# Nanobody edits against a type III restriction-modification methyltransferase

Target, a type III restriction-modification system methyltransferase from Pseudomonadota: MNTDFDPQIDFLPKIDLNNEQLHQLLTTWRVFDGCRLTEKVETFDLAGYTAYCCRQHLYLLASGFTSESVKALIERLDHDKDFVPERIVLFGENIDSAMQKELAQAVKTYANKKGLNNLSVLARY

Starting nanobody (VHH), numbered sequentially along the chain: QVQLVESGGGLVQPGRSLRLSCAASGYPISFFGMAWYRQAPGKQRELVASIRISGSTNYADSVKGRFTISRDNGKNTVYLQMNSLKPEDTAVYYCNVMHTDYWGQGTQVTVSS

The two are predicted to dock like this:
């Protein structure tokens, strides 16, 4: 018979993550992406939006990512030589399709301007 | 490392049902979108159904209303319930962790009288 889900396990948020859920998602994704549990996760403020970075993967997980966040991200890439993500991974349920498009275009434009071929944006749902 | 093992395929008559399973190991699938693809001989692999982390589902037009994707995160398993099967559903069906290169080996579904 079909047991489609365990309500407690299957009810990931469709809105803002609480701190525990955000930690669980970040940990699962960064380990999946090759970040060891012993490696430091750095945080970055993007005009009031908190992003997380480990092993050149920048994670955008919470809601509230805006055009100001995109601008702040590009400015940080340009001015902070120690901020060198190669992949930007976003949680697609919390960042709408229009904002994802704006981010991808801004990153592509920046990467082309700087001759970078290793900077990419990936949405996970 | 994620490993995906599909099962439940077989030979069935048109109009009958099959339930495919995809058992995952290595990582909990609750934090990833999962998908079923299929590939018929001589054709490109095509998306059949997907289920997001949120539980939201999406279906190819050719299977809407007949197929249902679901998952049981406690068993780390994704299902594809296939009802009202047609000869054109004949294909190898693959389970995939969305937006990754992790694929199962596939399970054959053949719908023929």
């Amino acid at each position: 018979m079909n047991t489609d889900f365990d309500p407690q396990i299957d009810f990931l948020p469709k809105i803002d993550l609480n701190n525990e859920q955000l930690h669980q998602l970040l940990t699962t994704w960064r380990v999946f992406d090759g970040c060891r549990l012993t490696e430091k996760v750095e945080t970055f403020d993007l005009a009031g939006y908190t992003a997380y970075c480990c092993r050149q993967h920048l994670y955008l997980l919470a809601s509230g990512f805006t055009s100001e966040s995109v601008k702040a991200l590009i400015e940080r890439l340009d001015h902070d030589k120690d901020f060198v993500p190669e992949r930007i991974v976003l949680f697609g349920e919390n960042i709408d399709s229009a904002m994802q498009k704006e981010l991808a275009q801004a990153v592509k434009t920046y990467a082309n301007k700087k001759g970078l071929n290793n900077l990419s944006v990936l949405a996970r749902y | 490392q994620v490993q995906l093992v599909e099962s439940g395929g077989g030979l069935v008559q048109p109009g009958r049902s099959l339930r495919l399973s995809c058992a995952a190991s290595g990582y909990p699938i609750s934090f990833f979108g999962m998908a079923w693809y299929r590939q018929a001989p001589g054709k490109q692999r095509e998306l059949v159904a997907s289920i997001r982390i949120s539980g939201s589902t999406n279906y190819a037009d050719s299977v809407k209303g007949r197929f249902t994707i679901s998952r049981d995160n406690g068993k780390n398993t994704v299902y594809l319930q296939m009802n009202s099967l047609k000869p054109e559903d004949t294909a190898v069906y693959y389970c995939n962790v969305m937006h990754t290169d992790y694929w199962g080996q596939g399970t054959q579904v053949t719908v023929s009288s």

All structures and effects on binding described here were predicted by computation, and none was measured.

## Step 1: F31I + R52L

F31I + R52L was predicted to weaken binding severely. In the starting design, Phe31 of CDR1 lay against target Leu12, Gln24, Leu25 and Thr28, and its backbone hydrogen-bonded to target Trp29. Arg52 of CDR2 formed a salt bridge with target Glu93 and touched Tyr125. The variant could not be placed reliably on the target, and the two edits could not be separated. The starting design remained the current lead.

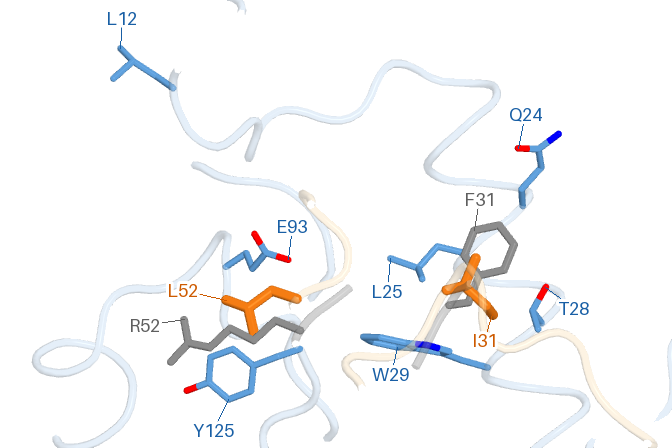
F31I + R52L near target Leu12, Gln24, Leu25, Thr28, Trp29, Glu93 and Tyr125, with old side chains in gray, new ones in orange and target residues in blue. In every panel, a dashed line is a polar contact in that particular model; the text goes by what most predictions agree on, which may be fewer bonds.

## Step 2: S54D

Predicted affinity decreased sharply with S54D. Ser54 in CDR2 had touched target Lys14 and hydrogen-bonded to target Glu93. No trustworthy complex emerged with aspartate, possibly because its negative charge was repelled by Glu93. The edit was dropped.

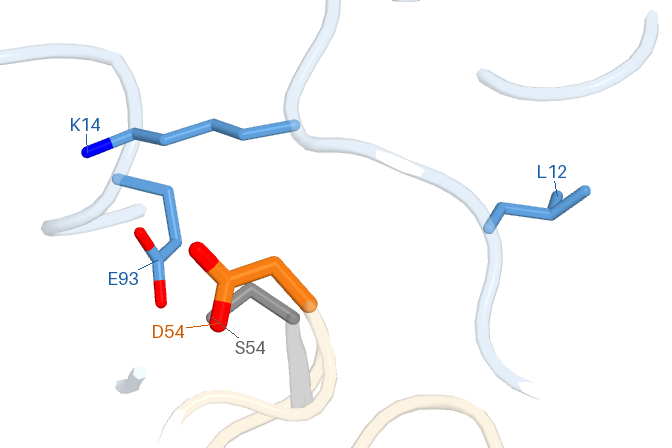
S54D with target Leu12, Lys14 and Glu93.

## Step 3: F32L

F32L decreased predicted affinity and was not kept. The binder's Phe32, in CDR1, had rested against Thr28, Trp29 and Phe32 of a target helix. Leucine lost the Trp29 contact and the binder shifted, suggesting that a smaller aliphatic side chain covered this aromatic patch less well.

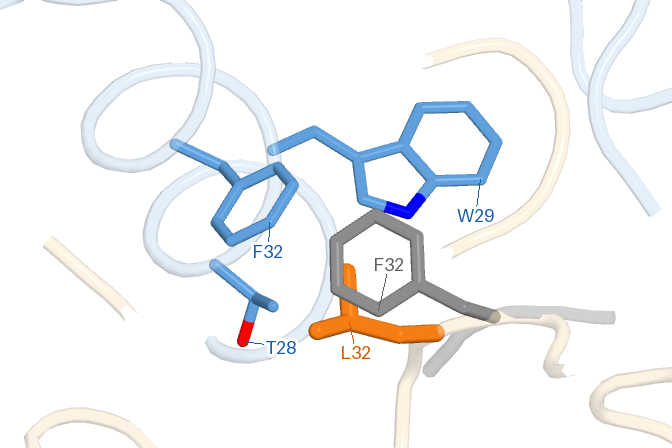
F32L with target Thr28, Trp29 and Phe32.

## Step 4: S54A + T100I

Predicted affinity was essentially unchanged by S54A + T100I. Ala54 gave up the hydrogen bond to target Glu93 and only grazed the surface, while Ile100 in CDR3 touched target Phe32 as threonine had. The binder moved, and its Tyr102 lost contact with that same ring. The serine hydrogen bond appeared dispensable, although the edits could have offset each other. Neither was retained.

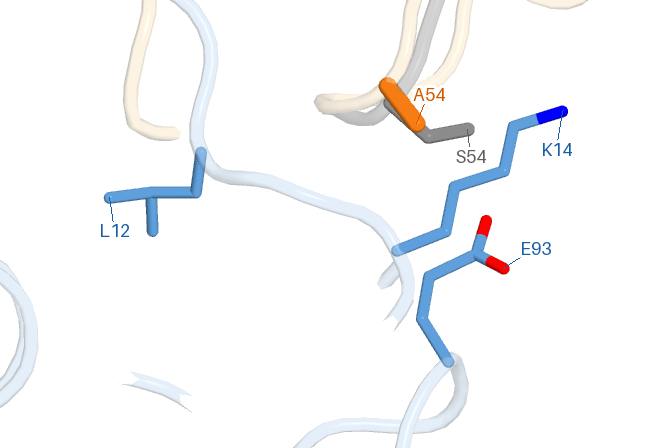
S54A with target Leu12, Lys14 and Glu93.

## Step 5: R52Q + Y102R

Together, R52Q + Y102R were predicted to weaken binding. Gln52 stayed against target Tyr125 but lacked the salt bridge to Glu93. Arg102 in CDR3 still reached target Phe32, now without an aromatic ring of its own. Either edit might have been responsible, and both were discarded.

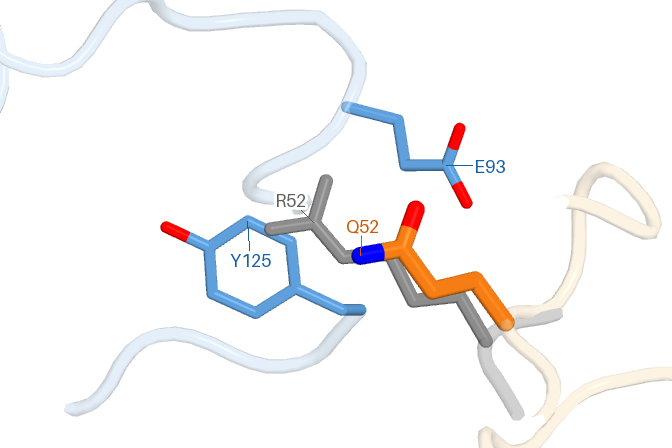
R52Q with target Glu93 and Tyr125.

## Step 6: G33R

G33R caused a large decrease in predicted affinity. Gly33 in CDR1 had only brushed target Tyr125, and the arginine variant gave no dependable binding geometry. There was probably too little room for a long, charged side chain, so glycine stayed.

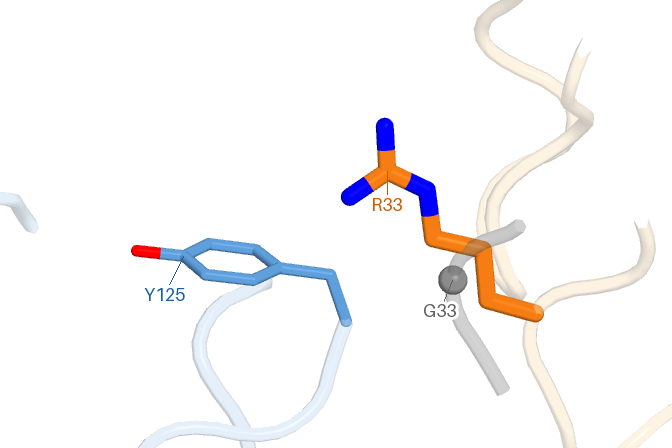
G33R with target Tyr125.

## Step 7: I53L

Binding was predicted to weaken with I53L. Ile53 in CDR2 had nestled among target Leu12, Phe91 and Tyr125, with a main-chain hydrogen bond to the Tyr125 backbone. Leucine preserved that bond and the aromatic contacts, but lost Leu12 as the binder shifted. The two side chains are isomers, so shape, perhaps isoleucine's branch close to the backbone, seemed to matter. The current lead stood.

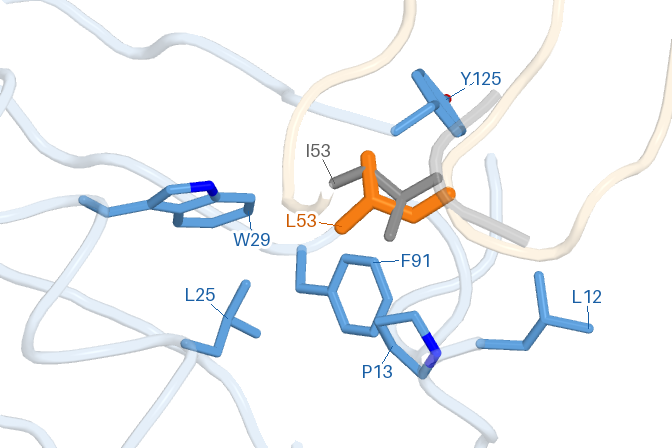
I53L with target Leu12, Pro13, Leu25, Trp29, Phe91 and Tyr125.

## Step 8: F31Y

F31Y left predicted affinity about where it was. Tyr31 held on to target Gln24, Leu25 and Thr28 and kept the backbone hydrogen bond to Trp29. It gained a hydrogen bond to Gln24 but no longer touched Leu12, plausibly an even trade of nonpolar for polar contact. The edit was not adopted.

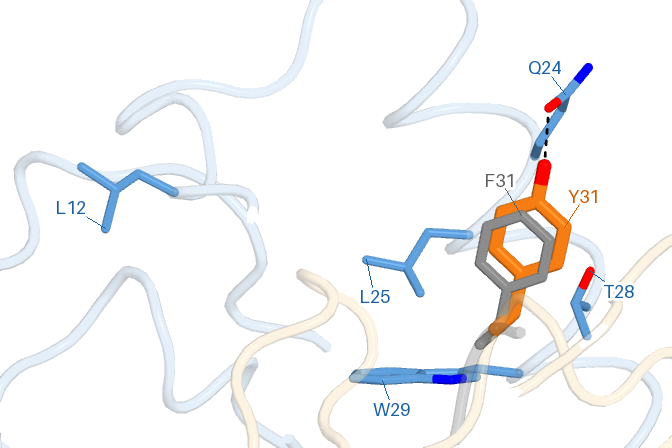
F31Y with target Leu12, Gln24, Leu25, Thr28 and Trp29.

## Step 9: F31Y + I53V

No appreciable change in predicted affinity followed F31Y + I53V. This time Tyr31 reproduced the phenylalanine's contacts, including target Leu12. Val53, branched like isoleucine, maintained those with target Leu12, Phe91 and Tyr125, consistent with a preference for that shape. The binder shifted and its Tyr27, in CDR1, gained hydrogen bonds to the backbone of target Thr28 and Phe32, without net benefit. The current lead was unchanged.

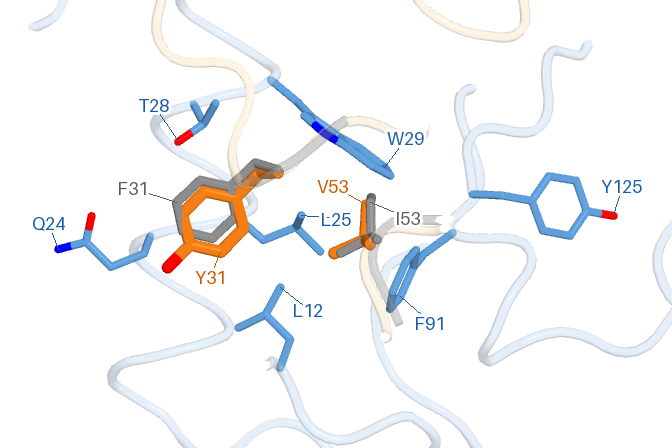
F31Y + I53V with target Leu12, Gln24, Leu25, Thr28, Trp29, Phe91 and Tyr125.

## Step 10: R52L

On its own, R52L was predicted to leave binding much the same, and it was not carried forward. Leu52 lay against target Glu93, giving up the salt bridge and the Tyr125 contact, while the binder's Ser54 gained a backbone hydrogen bond to Glu93 in the shifted complex. The salt bridge therefore seemed replaceable. This pointed to F31I, alone or in combination, as the likely problem in step 1.

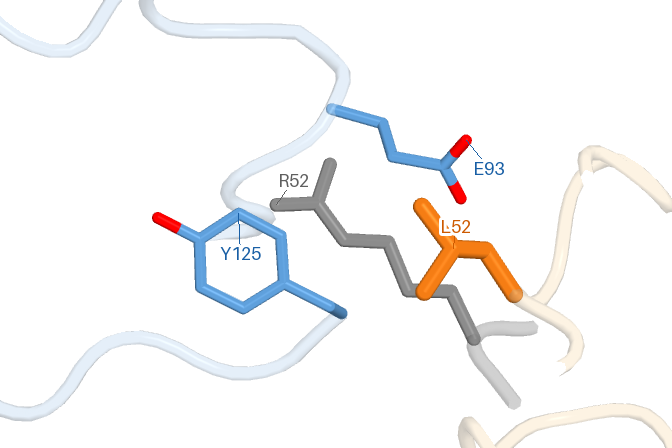
R52L with target Glu93 and Tyr125.

## Step 11: H99A

Predicted affinity increased with H99A. His99 in CDR3 had leaned on target Tyr125, whereas alanine touched Leu122 on a target strand. The binder repositioned, and its Tyr27 settled against target Thr28 and hydrogen-bonded to the backbone of Thr28 and Phe32. Removing bulk may have allowed a better overall fit, since those bonds had brought no net gain in step 9. The H99A variant became the current lead.

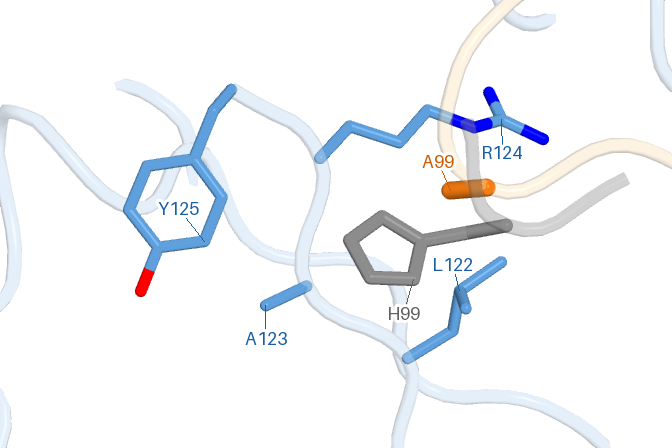
H99A with target Leu122, Ala123, Arg124 and Tyr125.

## Step 12: F32W + S54F

F32W + S54F was predicted to weaken binding greatly. In the current lead, binder Phe32 touched target Thr28, Trp29, Phe32 and Arg124; tryptophan lost Thr28. Phe54 exchanged the hydrogen bond to target Glu93 for nonpolar contacts with Ile15, Leu17 and Phe91. The binder shifted, and its Tyr27 lost target Val31 and the bond to the Phe32 backbone, although Met98 and Ala99 made new contacts. The added bulk may have disturbed the fit, but neither edit could be singled out. Both were dropped.

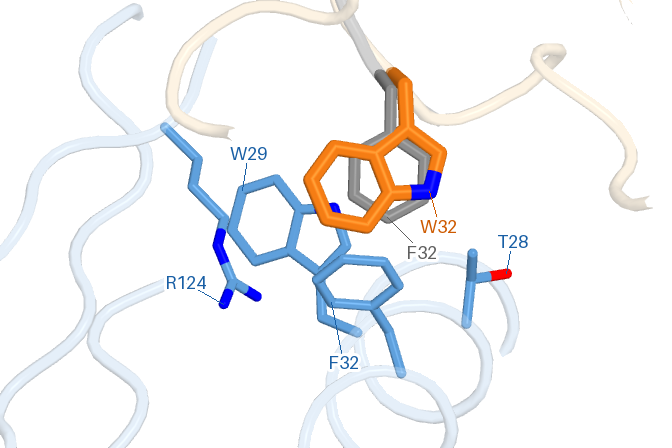
F32W with target Thr28, Trp29, Phe32 and Arg124.

## Step 13: F32Y

With F32Y, predicted affinity decreased. Tyr32 gained a hydrogen bond to the backbone of target Thr28 but lost Arg124. As the binder moved, its Tyr27 lost its own bond to that backbone and its contacts with target Thr28 and Val31. The extra hydroxyl may have displaced a useful neighbour, and new contacts with target Phe5 and Phe11 did not compensate. Phenylalanine was retained.

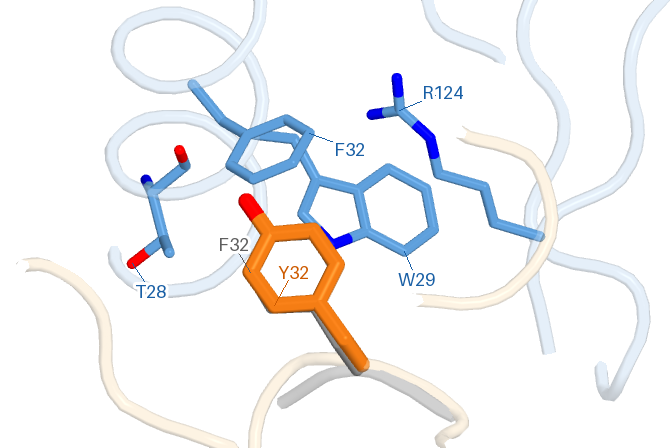
F32Y with target Thr28, Trp29, Phe32 and Arg124, with the old binder overlaid on the new pose.

## Step 14: A99V

A99V was predicted to weaken binding. Valine touched target Leu122 as alanine had, but the binder shifted and its Tyr27 lost the Thr28 contact and the hydrogen bonds to the target helix. With both histidine and valine faring worse than alanine, position 99 appeared to need a small side chain. Ala99 stayed.

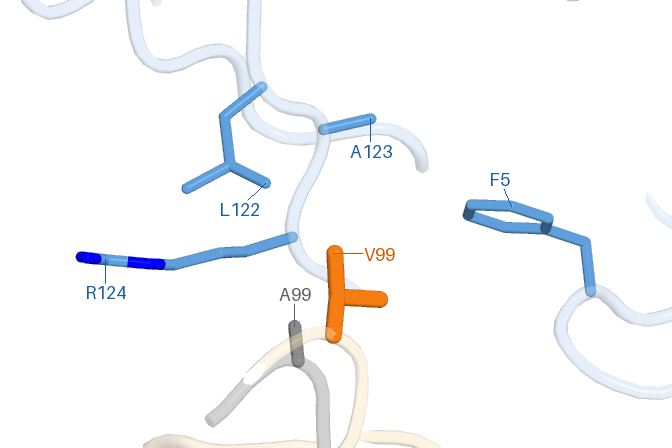
A99V with target Phe5, Leu122, Ala123 and Arg124.

## Step 15: T100V

Predicted affinity also decreased with T100V, which was set aside. Valine is close to threonine in shape and still touched target Phe32, yet the binder moved and its Tyr27 again lost its hydrogen bonds to the helix. The local contacts did not explain this. Isoleucine had been tolerated alongside S54A before H99A was introduced, so any need for the hydroxyl may depend on context.

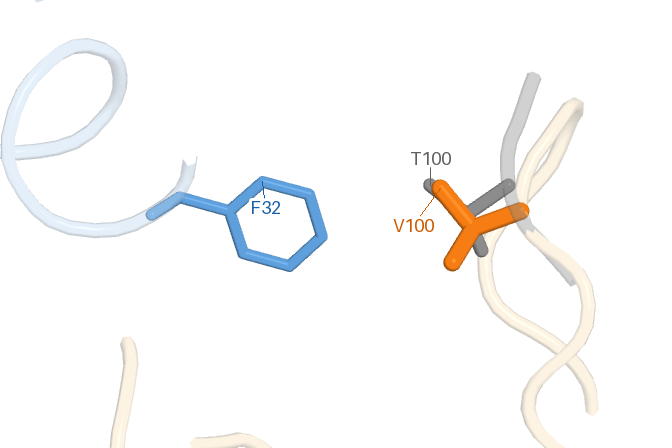
T100V with target Phe32.

## Step 16: Y27H + S54K

Y27H + S54K was predicted to strengthen binding. His27 preserved the hydrogen bonds to the backbone of target Thr28 and Phe32, though it lost Val31 in this complex. Where Ser54 had engaged only target Glu93, Lys54 formed a salt bridge with Asp16, hydrogen-bonded to Asn94 and the Ile15 backbone, and lay along Ile15, Phe91 and Glu93. The backbones of binder Ile53 and Lys54 also bonded to Glu93, while Arg52 lost its salt bridge.

A long, positive side chain plausibly suited these acidic target loops, in keeping with the poor result for aspartate. Neither edit was tested alone, however, so the credit could not be divided. Both entered the current lead.

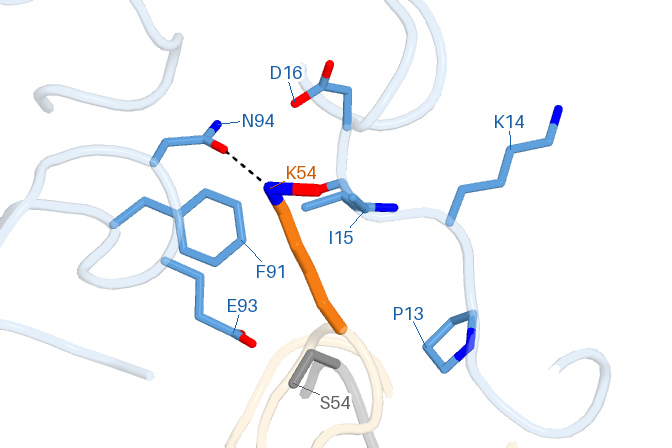
S54K with target Pro13, Lys14, Ile15, Asp16, Phe91, Glu93 and Asn94.

## Step 17: S30R

S30R increased predicted affinity. Ser30 in CDR1 had made no consistent contact with the target, and arginine only skimmed target Leu17 and Gln21. Such light contact did not clearly account for the gain. The edit was kept.

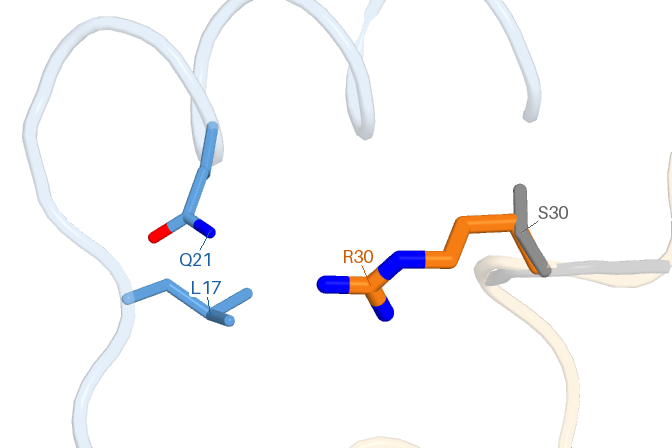
S30R with target Leu17 and Gln21.

## The resulting design

The best design carried Y27H + S30R + S54K + H99A: QVQLVESGGGLVQPGRSLRLSCAASGHPIRFFGMAWYRQAPGKQRELVASIRIKGSTNYADSVKGRFTISRDNGKNTVYLQMNSLKPEDTAVYYCNVMATDYWGQGTQVTVSS

Its predicted affinity was far higher than that of the starting nanobody, and its interface was modelled with confidence.

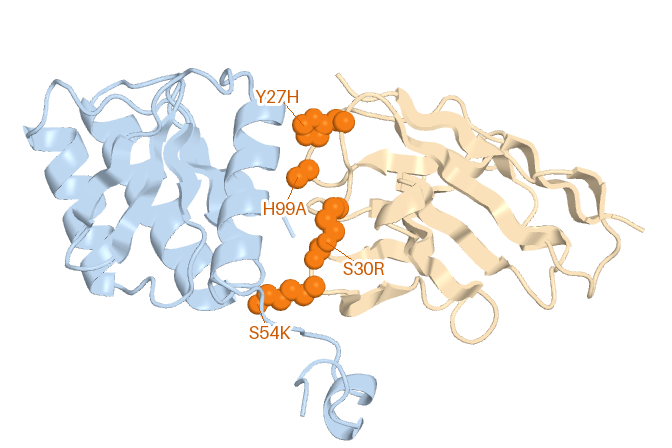
The whole final complex, with the target in pale blue, the binder in pale orange and side chains that differ from the start as orange spheres.

## What this target wants from a binder

Along the target helix from Gln24 to Phe32, the predictions favored aromatic side chains in CDR1. Binder position 31 accepted phenylalanine or tyrosine, while position 32 preferred phenylalanine to leucine or tyrosine. Tyrosine or histidine at 27 could hydrogen-bond to the helix backbone. Binder Val2, Thr100 and Tyr102 helped surround target Phe32, and arginine was favored over serine at binder position 30 for unclear reasons.

In CDR2, the predictions favored isoleucine at 53 against target Phe91 and Tyr125, with valine tolerated alongside F31Y. Lysine at 54, introduced together with His27, reached target Asp16, Glu93 and Asn94. Position 52 did not appear to require its salt bridge. In CDR3, small alanine did best at 99.

The predictions disfavored aspartate at binder position 54, arginine at 33, leucine at 53, larger side chains at 99 and, in the Ala99 background, valine at 100. The pairs F31I + R52L, R52Q + Y102R and F32W + S54F also fared poorly. Even conservative edits could move the whole binder, so preserving a residue's own contacts did not guarantee that predicted affinity would hold.